# Designing an antibody Fv against a DUF2190 family protein

The target is a DUF2190 family protein from Eubacteriales: MNVNFNGYDENVLTFEASTNLKAAGVPVKMTDDGKVTACTSGDVFCGICLSLGDGYATVQLKGYVTMPAKSKITVGYKKLAAGEGSAVASSTTGREYLVLNSTADSVGFIL

The starting antibody Fv, numbered sequentially along each chain: VH: QVQLVESGPGRVKPSQTLSLTCTVSGDSVSKSPNHWNWIRQPAGKELEWIGRINYEGDTKYNPSLKSRVTISVDRSKNEFSLTLNSVTAADTAVYFCGRLDADRNILYWGQGTLVTVSS VL: AIQMTQSPSTLSASVGDRVTITCRASQDVDEFLAWYQQKPGKAPKLLIYDADNLESGVPTRFSGSGSGTEFTLTISSLQPDDFASYYCQQLYGYYTFGRGTKVEIK

Co-folded model of the target and the binder:
Amino acid sequence: MNVNFNGYDENVLTFEASTNLKAAGVPVKMTDDGKVTACTSGDVFCGICLSLGDGYATVQLKGYVTMPAKSKITVGYKKLAAGEGSAVASSTTGREYLVLNSTADSVGFIL
Amino acid sequence: QVQLVESGPGRVKPSQTLSLTCTVSGDSVSKSPNHWNWIRQPAGKELEWIGRINYEGDTKYNPSLKSRVTISVDRSKNEFSLTLNSVTAADTAVYFCGRLDADRNILYWGQGTLVTVSS
Amino acid sequence: AIQMTQSPSTLSASVGDRVTITCRASQDVDEFLAWYQQKPGKAPKLLIYDADNLESGVPTRFSGSGSGTEFTLTISSLQPDDFASYYCQQLYGYYTFGRGTKVEIK
Repeated sequence: MNVNFNGYDENVLTFEASTNLKAAGVPVKMTDDGKVTACTSGDVFCGICLSLGDGYATVQLKGYVTMPAKSKITVGYKKLAAGEGSAVASSTTGREYLVLNSTADSVGFIL
Repeated sequence: QVQLVESGPGRVKPSQTLSLTCTVSGDSVSKSPNHWNWIRQPAGKELEWIGRINYEGDTKYNPSLKSRVTISVDRSKNEFSLTLNSVTAADTAVYFCGRLDADRNILYWGQGTLVTVSS
Repeated sequence: AIQMTQSPSTLSASVGDRVTITCRASQDVDEFLAWYQQKPGKAPKLLIYDADNLESGVPTRFSGSGSGTEFTLTISSLQPDDFASYYCQQLYGYYTFGRGTKVEIK
């Protein structure tokens, strides 16, 4: 059965982008007032960068996302952090999110 | 291969400050996903986590010890350190440094060093 | 703090026995649980991470299971090298350890 969770209660805000934020589609964290940077492995993320341009990032803070993962993560409330290669990983240093689905290579969860 | 080596005094007098250093080789104290930990074990007793520091200098301390504990990083020497104030005989233990790989949720341990608190 | 209740505290067994050690967490710790072996005068050695993943180089007679609040370490056929103390550790919150299980020769 295919289920599409996209569009559920999305909140998107625009932030200044650190020069270390090089691409969209990656987890980001706050680095200063109104400013985000790319996460590195083990970092707690505040959202996912949806677009990047002119020194600004649009960041999804709430709603459903699908991100790369290195392994299947079981459904339920799970601690997630940024992983290797701008993926999302189950990590003891992470924050709790609701995981709705996962494969060996991806995870769908509620921000 | 990452190696962790604890060093410091083997004996500290009561009410003084215990200071330990963990020397890291084969990896960087400044590199994610490493979180650098101190753990201790009194003779015949429970393992007790003291705290950790990440590559950005963010710390988390065991609430039971936090008023007396400081963990810090020396990036130039590739070391991290533990300071424990106002020690008593109850602080006598083997002290271990540890490297948490936050991608894999694995804690790797040093060999440990015995610290005795006595007059 | 999350309390880990480990049982039994001491276990007498013979070579070849199947040994089972349990840990109970005071709250849900997901799969963030590790099992360690410790011999006198040595650092704890990782056996199992994330509840059921065998660490590289650890013999396959060791296995872990469980999630949430109930976890088990099993040694399928006890060997002479396995007489040691065993500890669980939760890594969900501020890290805490079980009190240990000493596995002794019968």

All structures and binding effects here are computed, not measured.

## CDR-H3, CDR-L1 and CDR-H1

Heavy-chain D103 hydrogen-bonds to target S41 near the like-charged E84, and light-chain E31 forms a salt bridge with target K78. Is predicted binding diminished in the mutant with heavy-chain D103K and light-chain E31P?

Prediction: No, it is enhanced, and this mutant becomes the incumbent, the best design so far and the base for further replacements. The pose shifts: the lysine rests against target S41, the proline meets target S90, and light-chain D28 pairs with target K78. Relieving repulsion near target E84 may help, but neither replacement can be credited alone.

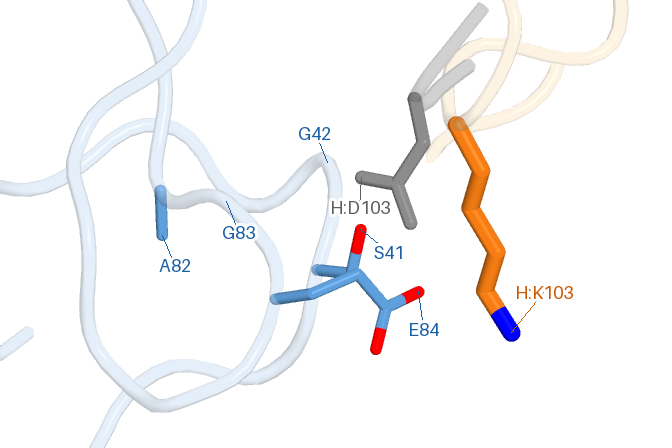
Heavy-chain D103K near target S41 and E84, with the old side chain gray, the new one orange and target residues blue. Dashes in these pictures mark polar contacts in a single prediction; the text follows the consensus of the predictions, so the two can differ.

Heavy-chain P33 lies against target G42. Weaker or stronger in the model: the binder with heavy-chain P33Y?

Prediction: Neither, so the incumbent stays. The tyrosine only grazes target S41. Light-chain Y95 gains a hydrogen bond to target T92 while light-chain D30 loses its bond to target T74, changes that may cancel out.

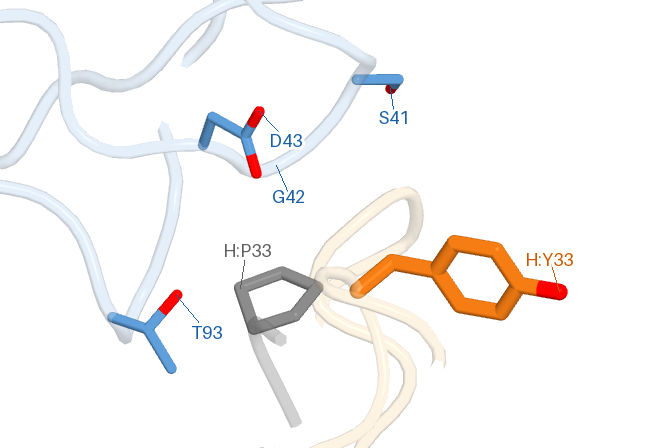
Heavy-chain P33Y near target S41, G42 and D43.

Light-chain F32 nestles against target K79, S90, S91 and T92. A quick check on light-chain F32Y: predicted gain, loss or wash?

Prediction: A gain, and the replacement is carried forward. Tyrosine preserves the ring's packing and adds a hydrogen bond to the backbone of target K79, while light-chain Y92 gains contact with target K78. The added hydroxyl probably helps by finding a polar partner without displacing the ring.

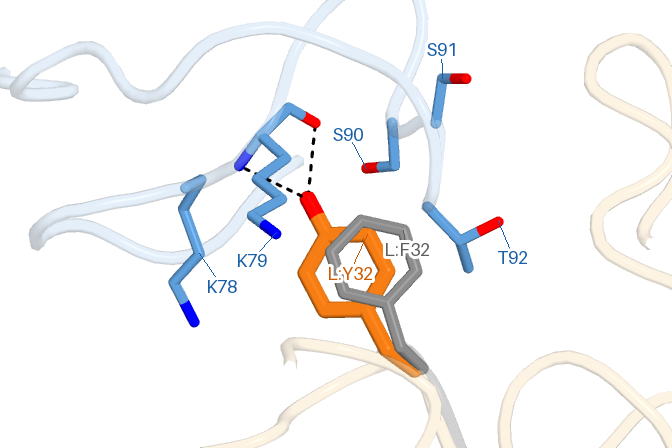
Light-chain F32Y near target K79, S90, S91 and T92.

In this new incumbent, heavy-chain P33 still touches target G42. After heavy-chain P33Y, is the binder expected to attach better than before?

Prediction: Yes, it attaches better, and this mutant takes over. The tyrosine's backbone hydrogen-bonds to that of target S41, and heavy-chain S32 gains bonds to target T40 and the S41 backbone. Unlike proline, tyrosine has a backbone NH and lets the loop adjust, which may explain the fit. The same replacement is neutral without light-chain F32Y, so its value appears to depend on context.

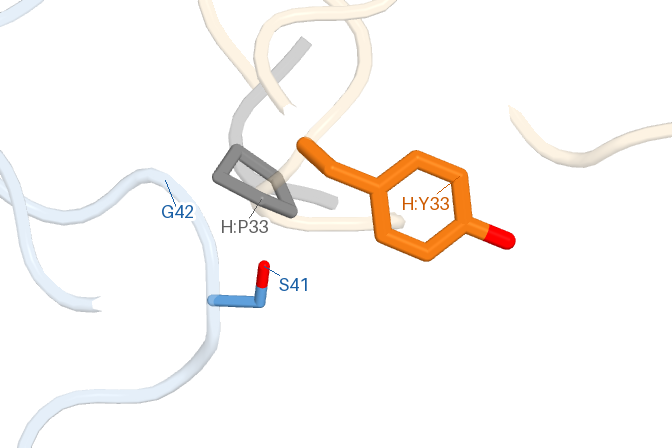
Heavy-chain P33Y near target S41 and G42, with the old binder laid onto the new pose.

## Light-chain position 32 and the heavy-chain rings

Heavy-chain Y55 hydrogen-bonds to target K29 and D43. Light-chain Y32 bonds to target S90 and the K79 backbone, and lies against target K79 and T92. Would swapping the incumbent for a mutant with heavy-chain Y55V and light-chain Y32D improve predicted binding?

Prediction: No, it is a large setback. No reliable pose emerges, so the new contacts are unknown. Both replacements remove a ring and its hydroxyl, plausibly costing packing and hydrogen bonds, but their effects cannot be separated.

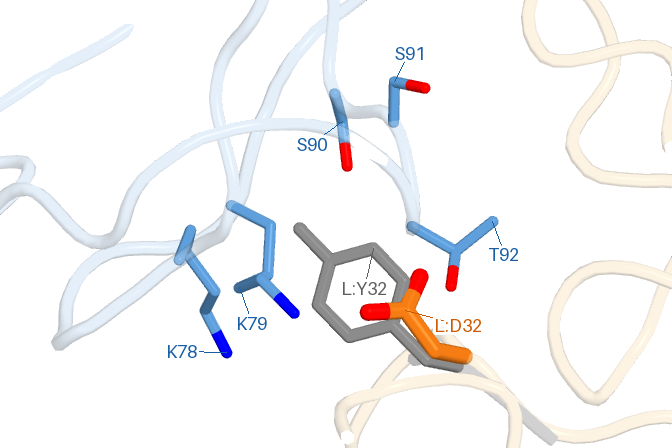
Light-chain Y32D near target K79, S90 and T92, laid onto the incumbent's pose.

Light-chain Y32 spans target K79, S90 and T92. Is modelled binding diminished by light-chain Y32Q alone?

Prediction: Yes, greatly diminished. Glutamine still bonds to target S90 and touches T92, but gives up both the packing and the backbone bond at target K79. A flexible polar side chain seems a poor substitute for a broad, rigid ring.

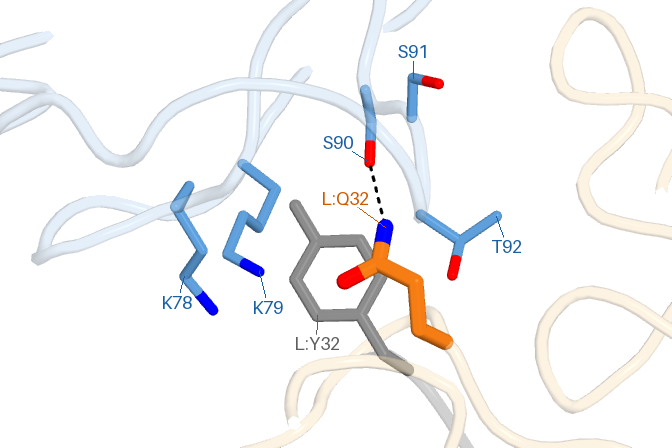
Light-chain Y32Q near target K79, S90 and T92.

Heavy-chain H35 leans on target T93, while light-chain Y32 engages target K79, S90 and T92. Is the binder predicted to be weaker or stronger with heavy-chain H35L and light-chain Y32D?

Prediction: Much weaker, and the complex cannot be modelled with confidence. Short, charged aspartate is unlikely to cover the surface that tyrosine does, though the leucine may also contribute.

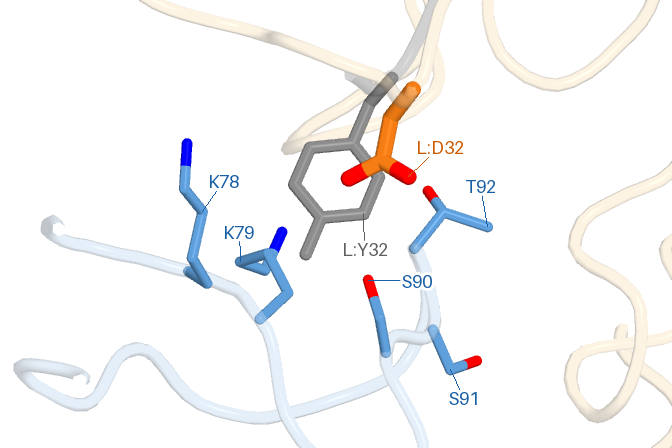
Light-chain Y32D on the incumbent's pose, beside target K79, S90 and T92.

## CDR-L3 at target T92

Light-chain Y95 hydrogen-bonds to target T92. Is light-chain Y95R a computed gain, loss or wash?

Prediction: A large loss, with no dependable pose to inspect. Arginine can donate hydrogen bonds, but its charge and shape may suit this neutral threonine poorly.

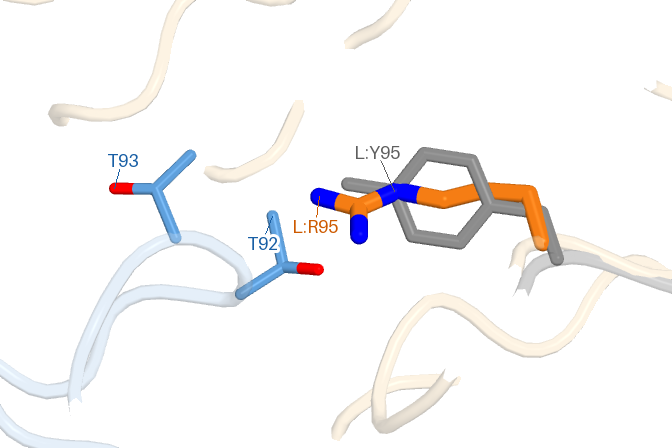
Light-chain Y95R near target T92 and T93, laid onto the incumbent's pose.

The incumbent retains the bond from light-chain Y95 to target T92. After light-chain Y95K, does the modelled binder attach better than before?

Prediction: No, it attaches far less well. The pose shifts, and lysine finds no lasting contact with the target. As with arginine, a flexible cation apparently cannot replace a hydroxyl held in position by a ring.

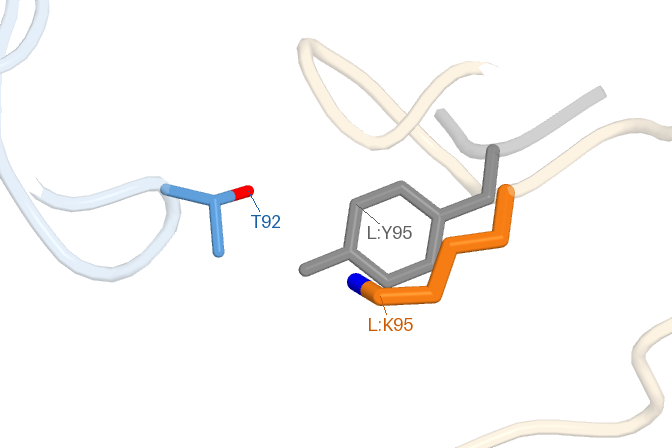
Light-chain Y95K near target T92.

Heavy-chain S32 hydrogen-bonds to target T40 and the S41 backbone, and light-chain Y95 to target T92. Would adopting heavy-chain S32V with light-chain Y95D improve the incumbent's predicted binding?

Prediction: No, it is a severe setback that leaves the binder's placement uncertain. Valine lacks serine's hydroxyl and aspartate lacks tyrosine's reach, so either or both could be responsible.

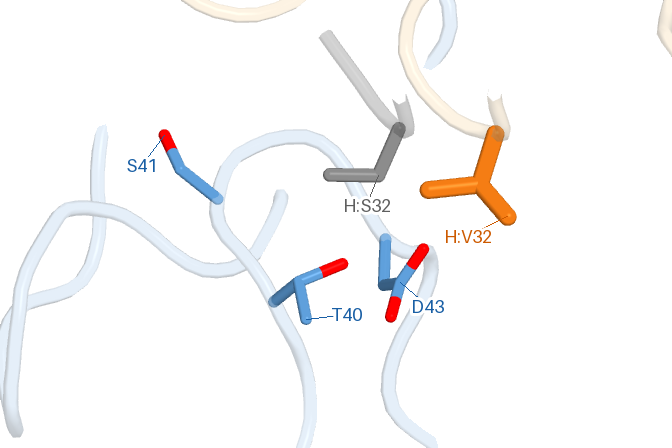
Heavy-chain S32V near target T40, S41 and D43.

## CDR-H1 at target T40 and T93

Heavy-chain S32 bonds to target T40 and S41, and heavy-chain H35 sits against target T93. Is computed binding diminished with heavy-chain S32D and H35Y?

Prediction: Yes, sharply diminished. Aspartate keeps the bond to target T40 but loses the one to the S41 backbone, and brings negative charge close to target D43. The tyrosine still touches target T93. Repulsion is a plausible cause, although the larger ring may share the blame.

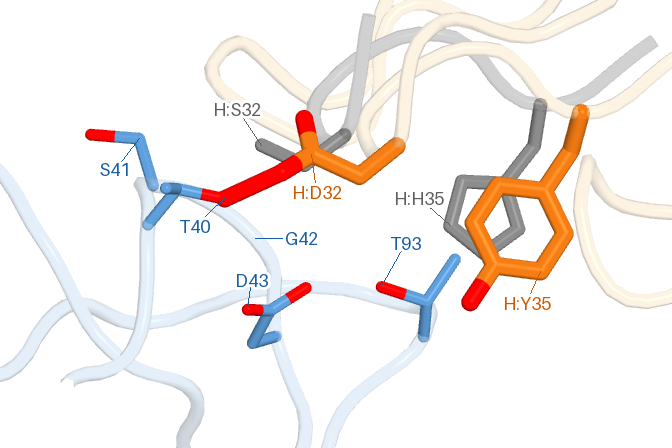
Heavy-chain S32D and H35Y near target T40, S41, D43 and T93.

Heavy-chain H35 presents its ring to target T93. Weaker or stronger in the model: the binder with heavy-chain H35N alone?

Prediction: Weaker. Asparagine hardly reaches target T93, and light-chain Y95 loses its bond to target T92. Histidine may both fill this space and support the neighbouring light-chain contact.

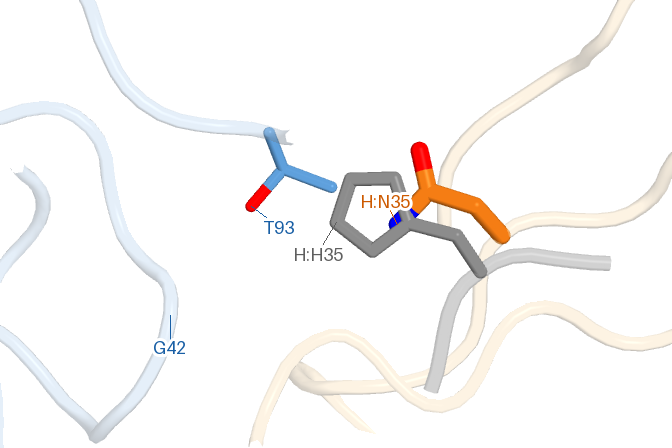
Heavy-chain H35N near target G42 and T93.

## CDR-H2, CDR-H3 and the light-chain loops

Heavy-chain Y55 bonds to target K29 and D43, while light-chain L91 touches target T92 and bonds to it through its own backbone. After heavy-chain Y55N and light-chain L91E, is the binder expected to attach better?

Prediction: No, it attaches much less well, and no trustworthy pose results. Asparagine may be too short to bridge the tyrosine's partners, and glutamate may bury a charge where leucine packs. Neither effect is isolated.

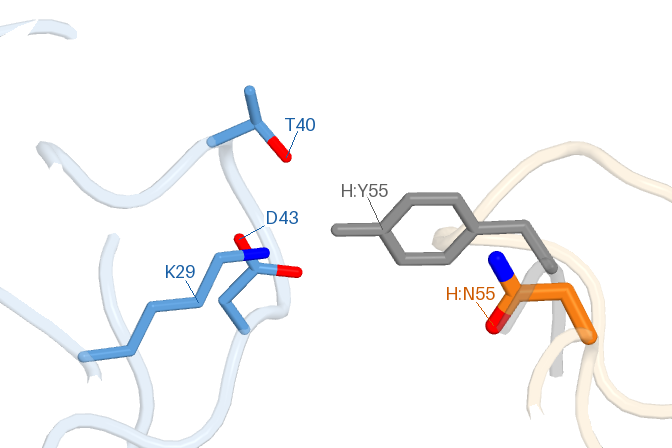
Heavy-chain Y55N near target K29, T40 and D43.

Heavy-chain K103 touches target S41 and forms a salt bridge with target E84; light-chain Y32 bonds to target S90 and the K79 backbone. Following heavy-chain K103E and light-chain Y32F, how does predicted binding compare with the incumbent's?

Prediction: The mutant binds worse. Glutamate hydrogen-bonds to target S41 but faces the like charge of E84, while phenylalanine keeps the packing without the hydrogen bonds. Both could matter, and the earlier gain from light-chain F32Y supports a role for the hydroxyl.

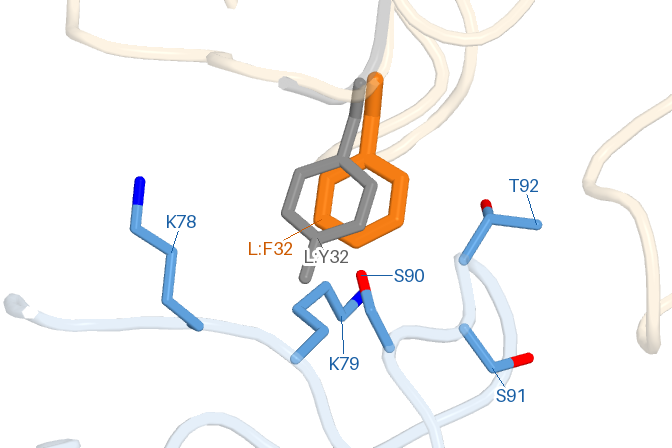
Light-chain Y32F near target K79, S90, S91 and T92.

Light-chain Y94 has no persistent contact with the target. Would swapping the incumbent for the light-chain Y94H mutant improve modelled binding?

Prediction: No, it is a lateral change and is not kept. Histidine does not engage the target either, which probably explains the indifference.

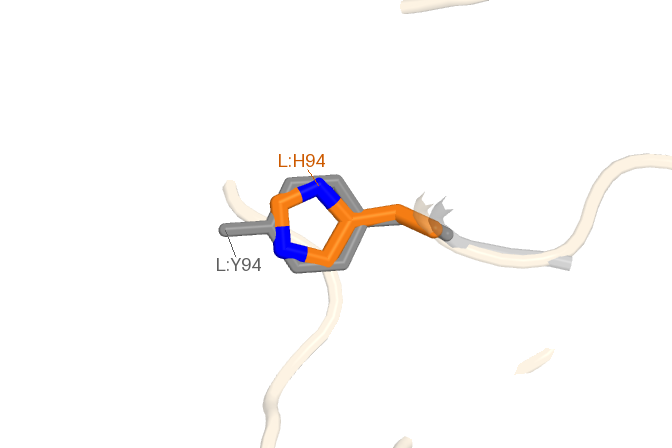
Light-chain Y94H, with no target residue close enough to draw.

Heavy-chain E56 forms a salt bridge with target K29 but also lies near the acidic target D43. Is predicted binding diminished by heavy-chain E56I?

Prediction: Yes, diminished. Isoleucine makes no stable target contact. Heavy-chain Y55 loses its bond to target K29, and heavy-chain S32 trades target T40 and S41 for D43. The salt bridge seems to outweigh the nearby repulsion, perhaps by also steadying its neighbours.

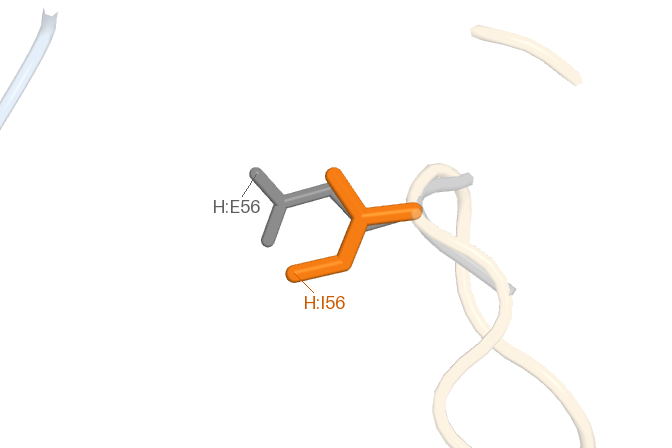
Heavy-chain E56I, with the old binder laid onto the new pose and no target residue near enough to draw.

## Backbone contacts with target S91 and K78

Heavy-chain A102 bonds through its backbone to target S91 and rests on target T93. Is the binder computed to be weaker or stronger with heavy-chain A102Q?

Prediction: Far weaker. Glutamine hydrogen-bonds to target S41, S91 and the G42 backbone, yet target T92 loses its packing with heavy-chain L100 and its bonds to light-chain L91 and Y95. The longer side chain probably wins local bonds at the expense of the fit around that threonine.

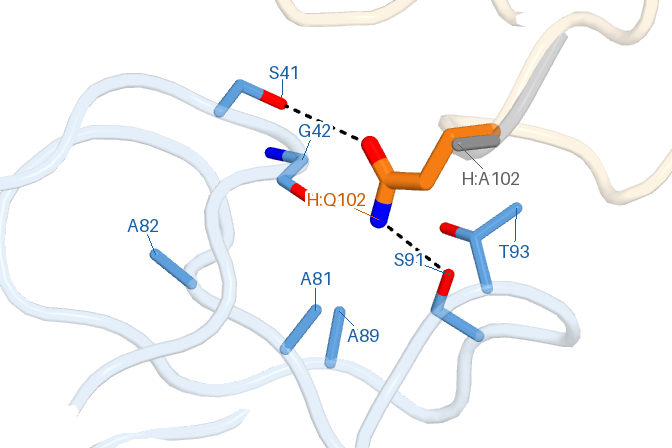
Heavy-chain A102Q near target S41, G42, S91 and T93.

The backbone of light-chain D30 hydrogen-bonds to target K78. A quick check on light-chain D30W: predicted gain, loss or wash?

Prediction: A large loss, without a credible pose. A backbone contact alone does not explain this, though tryptophan's bulk or the removal of negative charge near target K78 might.

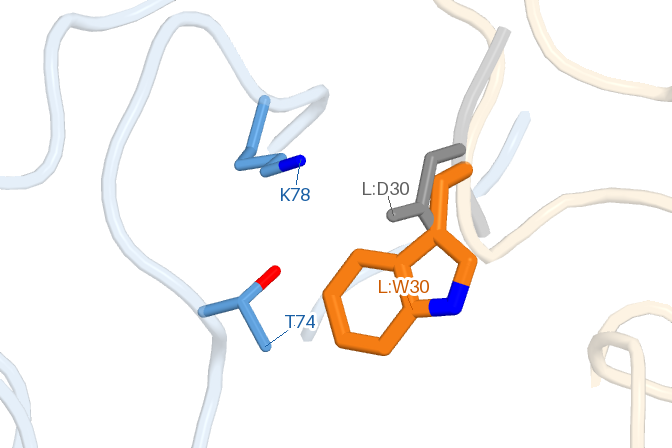
Light-chain D30W near target T74 and K78, laid onto the incumbent's pose.

## The whole interface

The best design overall carries heavy-chain P33Y and D103K with light-chain E31P and F32Y: VH: QVQLVESGPGRVKPSQTLSLTCTVSGDSVSKSYNHWNWIRQPAGKELEWIGRINYEGDTKYNPSLKSRVTISVDRSKNEFSLTLNSVTAADTAVYFCGRLDAKRNILYWGQGTLVTVSS VL: AIQMTQSPSTLSASVGDRVTITCRASQDVDPYLAWYQQKPGKAPKLLIYDADNLESGVPTRFSGSGSGTEFTLTISSLQPDDFASYYCQQLYGYYTFGRGTKVEIK

It is predicted to bind far better than the starting antibody, with moderate confidence in the modelled interface.

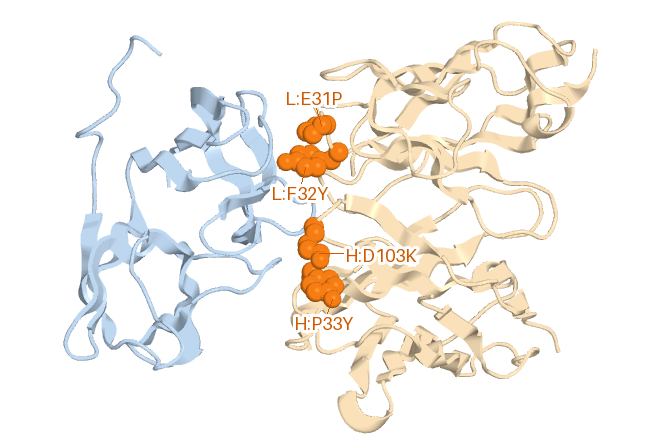
The final complex, with the target pale blue, the binder pale orange and side chains that differ from the start as orange spheres.

What does this target want from a binder?

The predictions favor a close fit around target S91, T92 and T93, supplied by heavy-chain H35, L100, A102 and N105 and light-chain L91 and Y95. Among the side chains compared, they prefer histidine at heavy-chain 35, small alanine at heavy-chain 102 and tyrosine at light-chain 95. Light-chain 32 does best with both a ring and a hydroxyl, engaging target K79 alongside light-chain Y92.

Along target T40 to D43, the favored design offers hydrogen bonds from the hydroxyls of heavy-chain S32 and Y55 and from the backbone of heavy-chain Y33, which helps once light-chain Y32 is present. It also matches charges, pairing heavy-chain E56 with target K29 and heavy-chain K103 with target E84, although that lysine's benefit is never separated from other replacements.

The predictions argue against charged substitutes for the contacting tyrosines, against bulk at heavy-chain 102 or light-chain 30 and, more tentatively, against new acidic side chains near target D43 or E84. Extra hydrogen bonds appear to be a poor trade when they loosen the fit around target T92.